The target is an Ig-like domain of mouse striated muscle-specific serine/threonine-protein kinase.

Target sequence: PRFESIMEDVEVGPGETARFAVVVEGKPLPDIMWYKDEVLLAESNHVSFVYEENECSLVLLSAGSQDGGVYTCTARNLAGEVSCKAELS

Starting minibinder: GPLSLREHAVQYWSYLEREAAKGDPEIRRLVEKYAERFRRNRDDLAQLRLALKVYFKVKEYRRRQ

Predicted starting complex, target first:
């Protein structure tokens, strides 16, 4: 797979919504994995994954200082794996 | 304490309703298109995802204005 659009760094104020988004291409359609500081993320009442067509987003519903760090998106299918990174500040 | 999934979804949807009330016909169209699905959704995670989807469509539309 490949990224048509990669994540960019995000700066948000306390309590604001933060979003990292990628546009992925690939056949088969890739699986998406999200990490913060190399730790795999799961959905919760703080973190949501929103996928529509080829756009994949990680959403932090109310960002705080504890959310600062480096986020990684990894896209994987039978053809391979690609990753990109961006920082929340 | 922290908001539940449903409370988050309602917060985003309330914002969307206020934006639609300001009169931009494209924002009104987007919110109206998904409103029934939002109100009838009984899965809290799916409801939040729907609200976020529409929220970012509105944000992107405004950014391009």
């Amino acid at each position: 797979p490949r990224f048509e659009s990669i994540m960019e760094d995000v700066e948000v104020g306390p309590g604001e919504t933060a979003r990292f988004a990628v546009v992925v291409e690939g056949k088969p359609l890739p699986d998406i994995m999200w990490y913060k500081d190399e730790v795999l993320l799961a959905e919760s009442n703080h973190v949501s994954f929103v996928y529509e067509e080829n756009e994949c987003s990680l959403v932090l519903l109310s960002a705080g200082s504890q959310d600062g760090g480096v986020y990684t998106c990894t896209a994987r299918n039978l053809a391979g794996e690609v990753s990109c990174k961006a920082e929340l500040s | 304490g922290p908001l539940s999934l449903r409370e988050h979804a309602v917060q985003y949807w309330s914002y969307l309703e206020r934006e639609a009330a300001k009169g931009d016909p494209e924002i009104r169209r987007l919110v109206e298109k998904y409103a029934e699905r939002f109100r009838r959704n009984r899965d809290d995670l799916a409801q939040l995802r729907l609200a976020l989807k529409v929220y970012f469509k509105v944000k992107e539309y405004r950014r391009r204005q």

All structures and changes in binding described here are predictions, not measurements.

The first variant combines Y12H in helix 1 with K53F in helix 3 and is expected to be a stronger binder than the start. His12 keeps the tyrosine's hydrogen bond to target Thr17 but gives up target Leu61. Phe53 lies against target Glu52 and Glu53, where lysine reached only the former, and binder Arg37 replaces Lys57 in a salt bridge to target Glu52. Either mutation could be responsible, and both enter the reference, the best design so far.

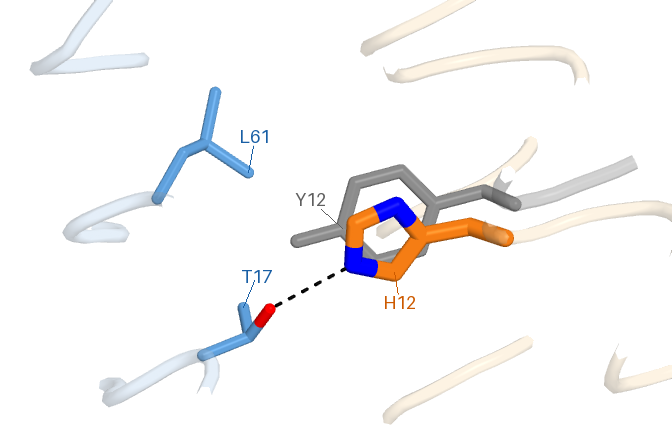
Y12H near target Thr17 and Leu61, with the old side chain gray, the new one orange and target residues blue. In every panel, a dashed line is a polar contact in that particular model; only those that persist from model to model count as bonds in the text.

R37Y in helix 2 with F56I in helix 3 is computed to be unfavorable. Neutral Tyr37 loses the salt bridge to target Glu52. Phe56 covered target Thr17, Ala18, Arg19 and Val59, whereas the smaller isoleucine meets target Arg19 and Val50. Both losses plausibly matter.

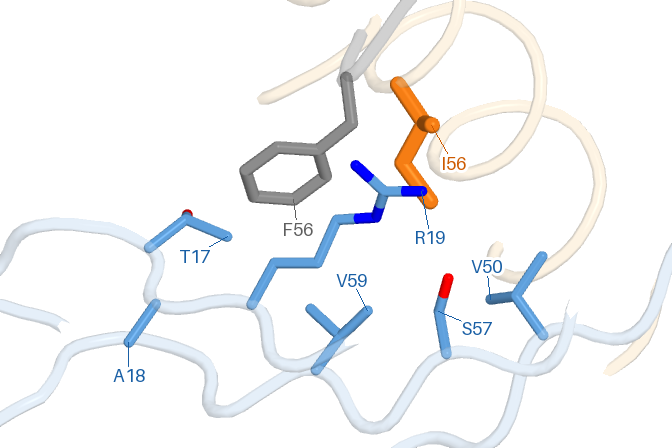
F56I among target Thr17, Ala18, Arg19, Val50 and Val59.

For H8R with H12Y, both in helix 1, the predicted effect is strongly negative. His8 hydrogen-bonded to the backbone of target Asn45 and rested against target Leu61, while His12 bonded to target Thr17. The variant cannot be placed reliably, so its contacts are unknown.

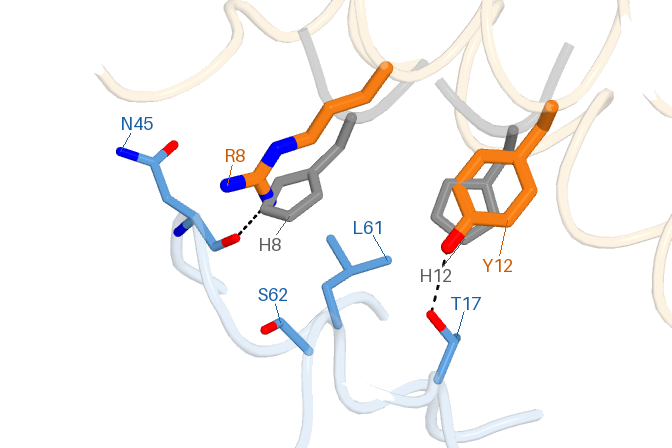
H8R and H12Y with target Thr17, Asn45, Leu61 and Ser62.

H8L alone is predicted to be harmful. Leucine's side chain cannot hydrogen-bond and only grazes target Asn45 and Leu61, suggesting that histidine's flat, polar ring fits these loops better.

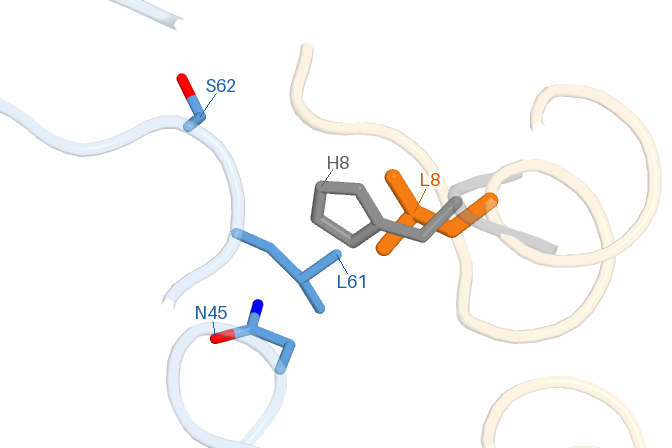
H8L beside target Asn45, Leu61 and Ser62.

E32A in helix 2 with R49K in helix 3 is computed to be favorable. Position 32 has no lasting target contact either way. Lys49 preserves arginine's salt bridge to target Glu43, hydrogen bond to the target Phe49 backbone and contact with target Val50, and now also nestles against that phenylalanine, perhaps a closer fit to the strand. Binder His8 loses its hydrogen bond, which therefore seems dispensable. Both mutations join the reference.

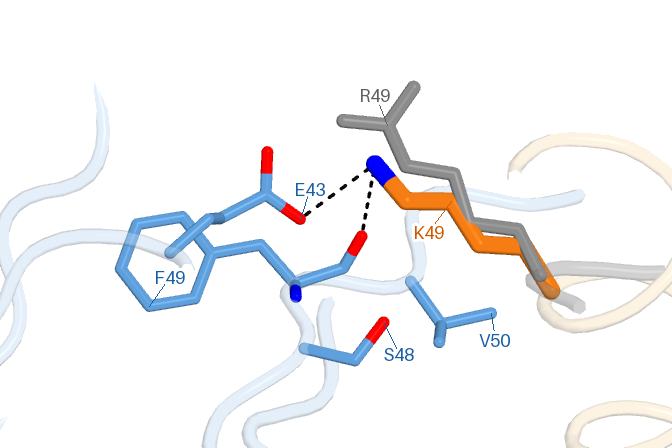
R49K with target Glu43, Ser48, Phe49 and Val50.

Pairing H12Y with L48F in helix 3 gives a variant that is inferior by the score. Phe48 engages target Leu61 more fully than leucine did, but binder His8 loses that contact, and Tyr12 lacks the hydrogen bond to target Thr17. The larger rings may compete for room.

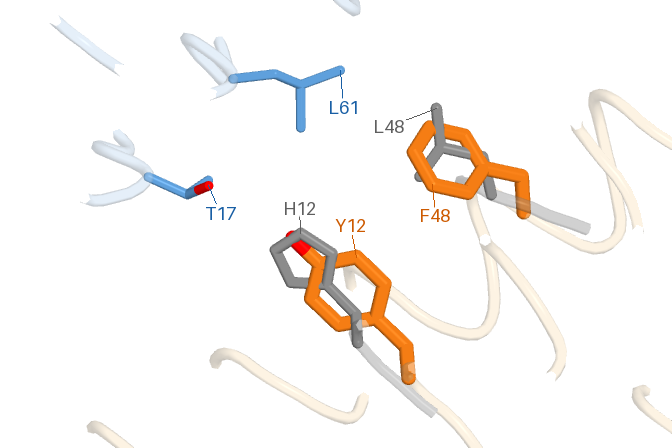
H12Y and L48F near target Thr17 and Leu61.

E60D, in helix 3, is predicted to be helpful and is carried forward. Both acids form a salt bridge with target Arg19, and aspartate also sits near the like charge of target Glu55. The contacts do not explain the gain, though a shorter side chain may lose less freedom on pairing.

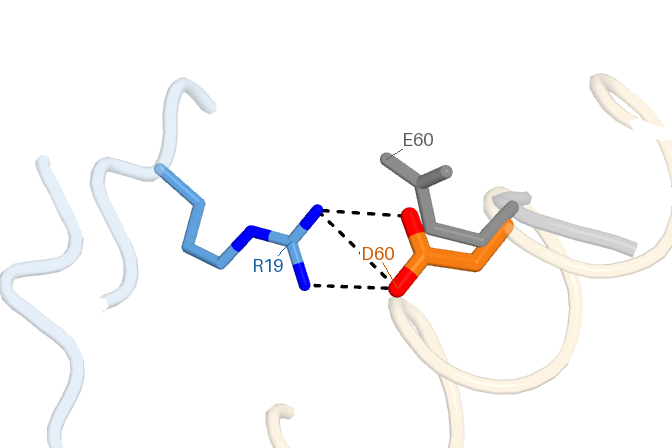
E60D beside target Arg19.

With F56V and D60G, the design is expected to be a much weaker binder. Valine cannot span the surface the phenyl ring covered, and glycine removes the salt bridge. Each merely brushes target Arg19.

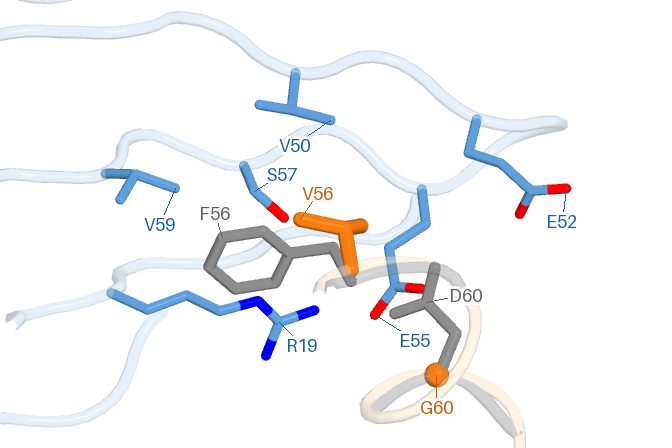
F56V and D60G near target Arg19, Glu55 and Val59, with the old binder laid onto the new pose.

The predicted effect of K49R with K57R, both in helix 3, is negative. Arg49 keeps lysine's polar interactions but loses its packing against target Phe49. Arg57 turns a glancing contact with target Glu53 into a salt bridge, so an added charge pair does not guarantee improvement.

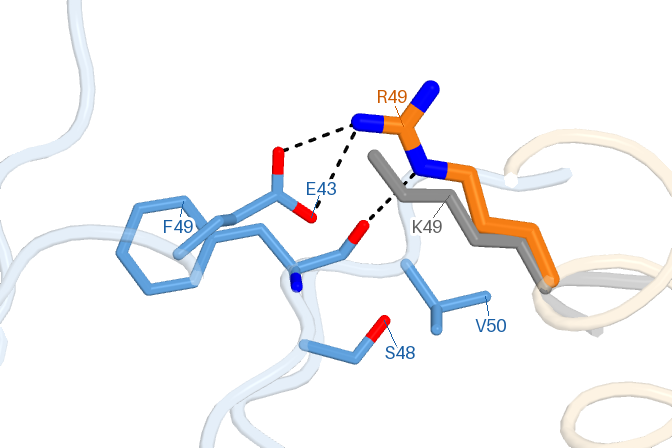
K49R alongside target Glu43, Ser48, Phe49 and Val50.

Y34N in helix 2 plus F56Y is computed to be highly unfavorable. The shorter Asn34 loses tyrosine's hydrogen bond to target Glu53, and Tyr56, with its added hydroxyl, no longer contacts target Ala18. Binder Arg37 loses its salt bridge and Lys49 its packing, suggesting a wider shift.

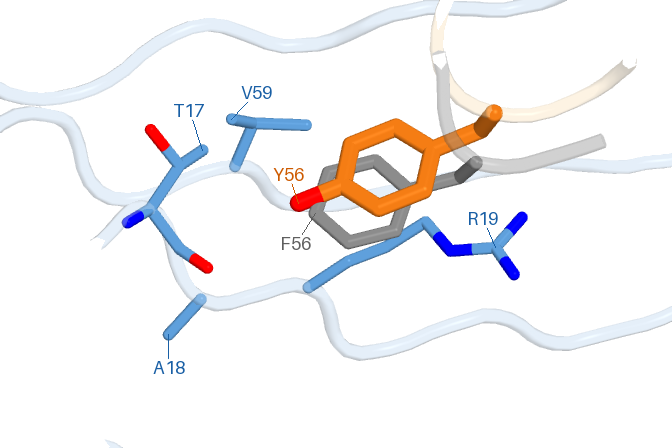
F56Y among target Thr17, Ala18, Arg19 and Val59.

L45R and Y61H, both in helix 3, are together predicted to be harmless, but bring no gain and are not kept. Leu45 hardly reached target Ser48; arginine hydrogen-bonds to it and to the target Ser44 backbone, and leans on target Glu43. Position 61 stays out of the interface. Lost interactions at binder Tyr34, Arg37 and Phe56 may offset the additions.

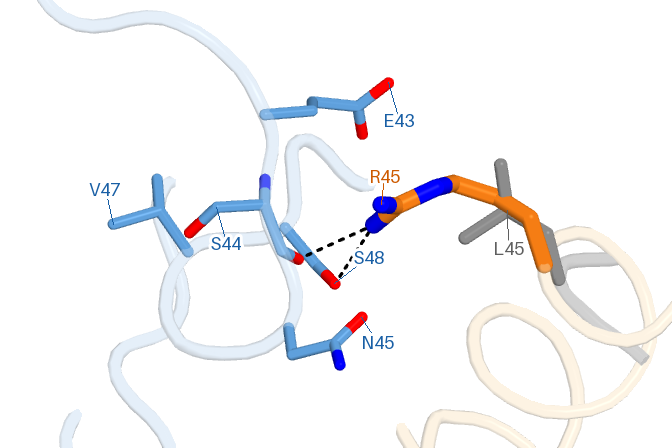
L45R near target Glu43, Ser44 and Ser48.

F53K with D60W is far inferior by the score. Lys53 retains contact with target Glu52 but not target Glu53, despite its complementary charge. Trp60 forfeits the salt bridge to target Arg19 and finds no replacement, while binder Tyr34 and Arg37 also lose their partners.

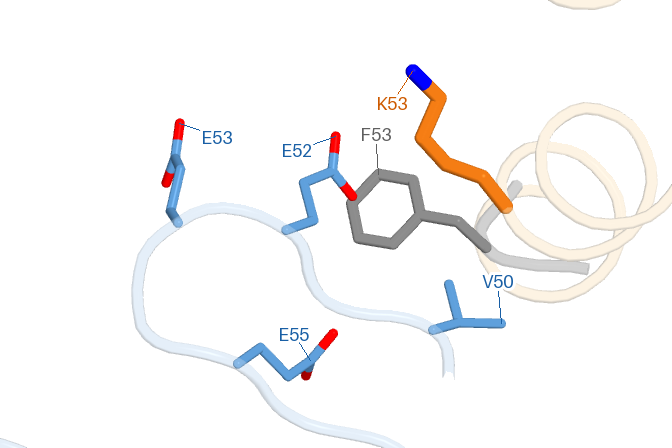
F53K with target Val50, Glu52, Glu53 and Glu55.

The single mutation K59R, in helix 3, is expected to give a weaker binder. Neither side chain consistently meets the target, so the contacts offer no explanation.

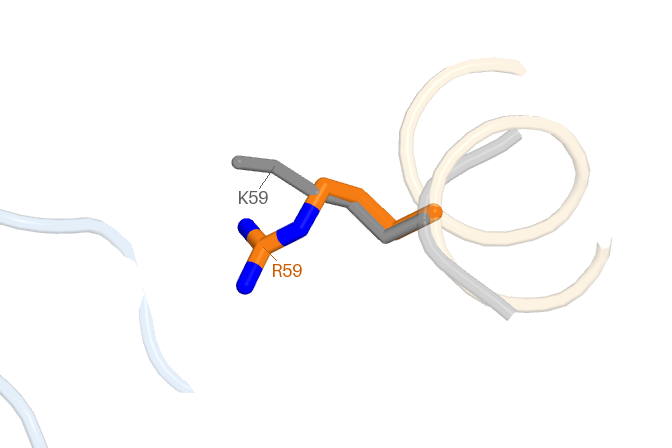
K59R, with no target residue close enough to draw.

For R28A, in helix 2, the predicted effect is about neutral, and the reference stays. Neither residue engages the target. Binder Lys49 does lose its packing against target Phe49, a reason not to credit that contact too heavily.

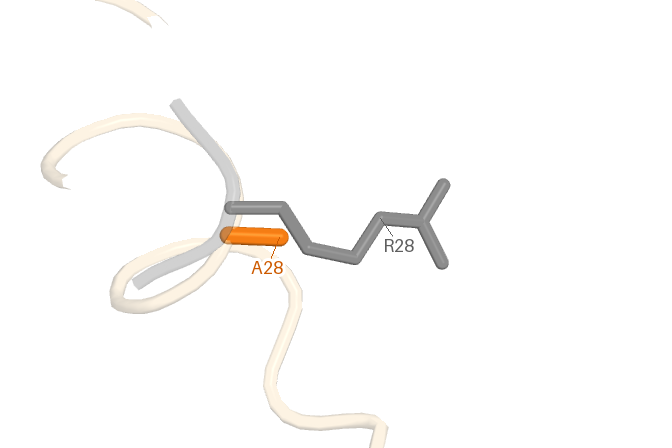
R28A, with no target residue within drawing range.

K49Y together with D60Q is predicted to be very harmful. Tyr49 hydrogen-bonds to target Glu43 and still contacts target Val50, but the salt bridge and backbone hydrogen bond are gone. Gln60 only skims target Arg19. Neutral polar groups apparently cannot replace one or both charges.

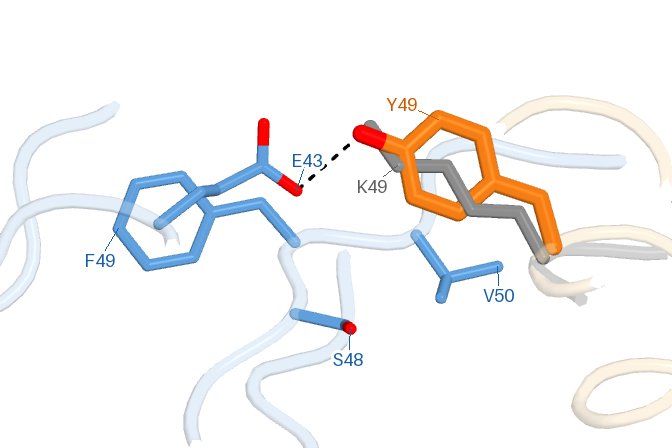
K49Y beside target Glu43, Ser48, Phe49 and Val50.

Y34P in helix 2 with L52K in helix 3 is computed to be strongly unfavorable. Tyr34 bonded to target Glu53 and Leu52 sat against target Val50, Val59 and Leu61, but no dependable arrangement emerges for the variant. Proline may disrupt its helix, and lysine would bring a charge onto a hydrophobic patch.

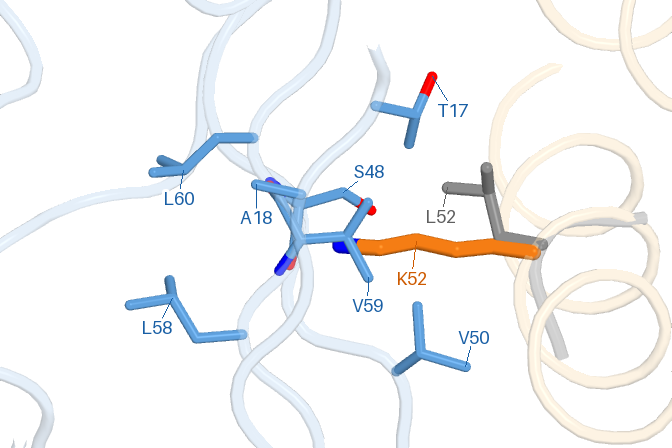
L52K near target Val50, Val59 and Leu60, with the variant laid onto the earlier design's pose.

The best design overall carries Y12H, E32A, R49K, K53F and E60D, and is expected to be a much stronger binder than the start.

Final sequence: GPLSLREHAVQHWSYLEREAAKGDPEIRRLVAKYAERFRRNRDDLAQLKLALFVYFKVKDYRRRQ

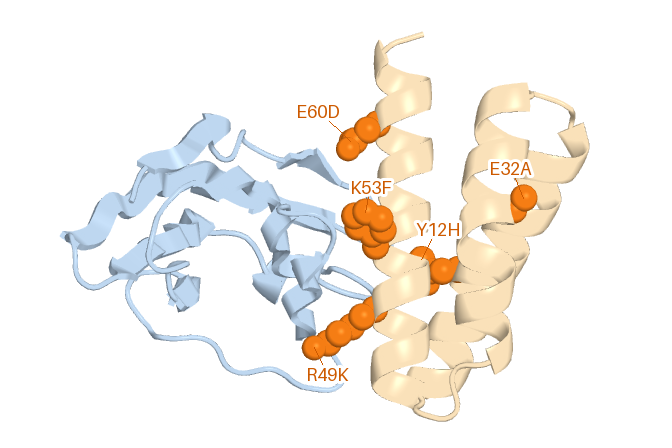
The final complex, with the target pale blue, the binder pale orange and side chains that differ from the start as orange spheres.

The predictions favor a hydrophobic center on binder helix 3: Leu52 against target Val50, Val59 and Leu61, Phe56 across target Thr17 to Arg19 and Val59, and Phe53 along target Glu52 and Glu53. Complementary charges flank it, with binder Lys49 facing target Glu43 and binder Asp60 facing target Arg19. Helix 1 contributes compact polar rings, His8 at target Leu61 and His12 at target Thr17. Helix 2 offers the Tyr34 hydroxyl to target Glu53 and the Arg37 charge to target Glu52. Among these preferences, only histidine over leucine at 8 and aspartate over glutamate at 60 are isolated by single mutations; the rest are inferred from pairs.

On the same evidence, the predictions discourage larger residues at binder positions 8 and 12, smaller or more polar ones at 56, neutralizing 37, 49 or 60, a charge at 52, asparagine or proline at 34, and arginine at 59. They favor preserving the central fit and its flanking salt bridges over collecting extra polar contacts at the edge.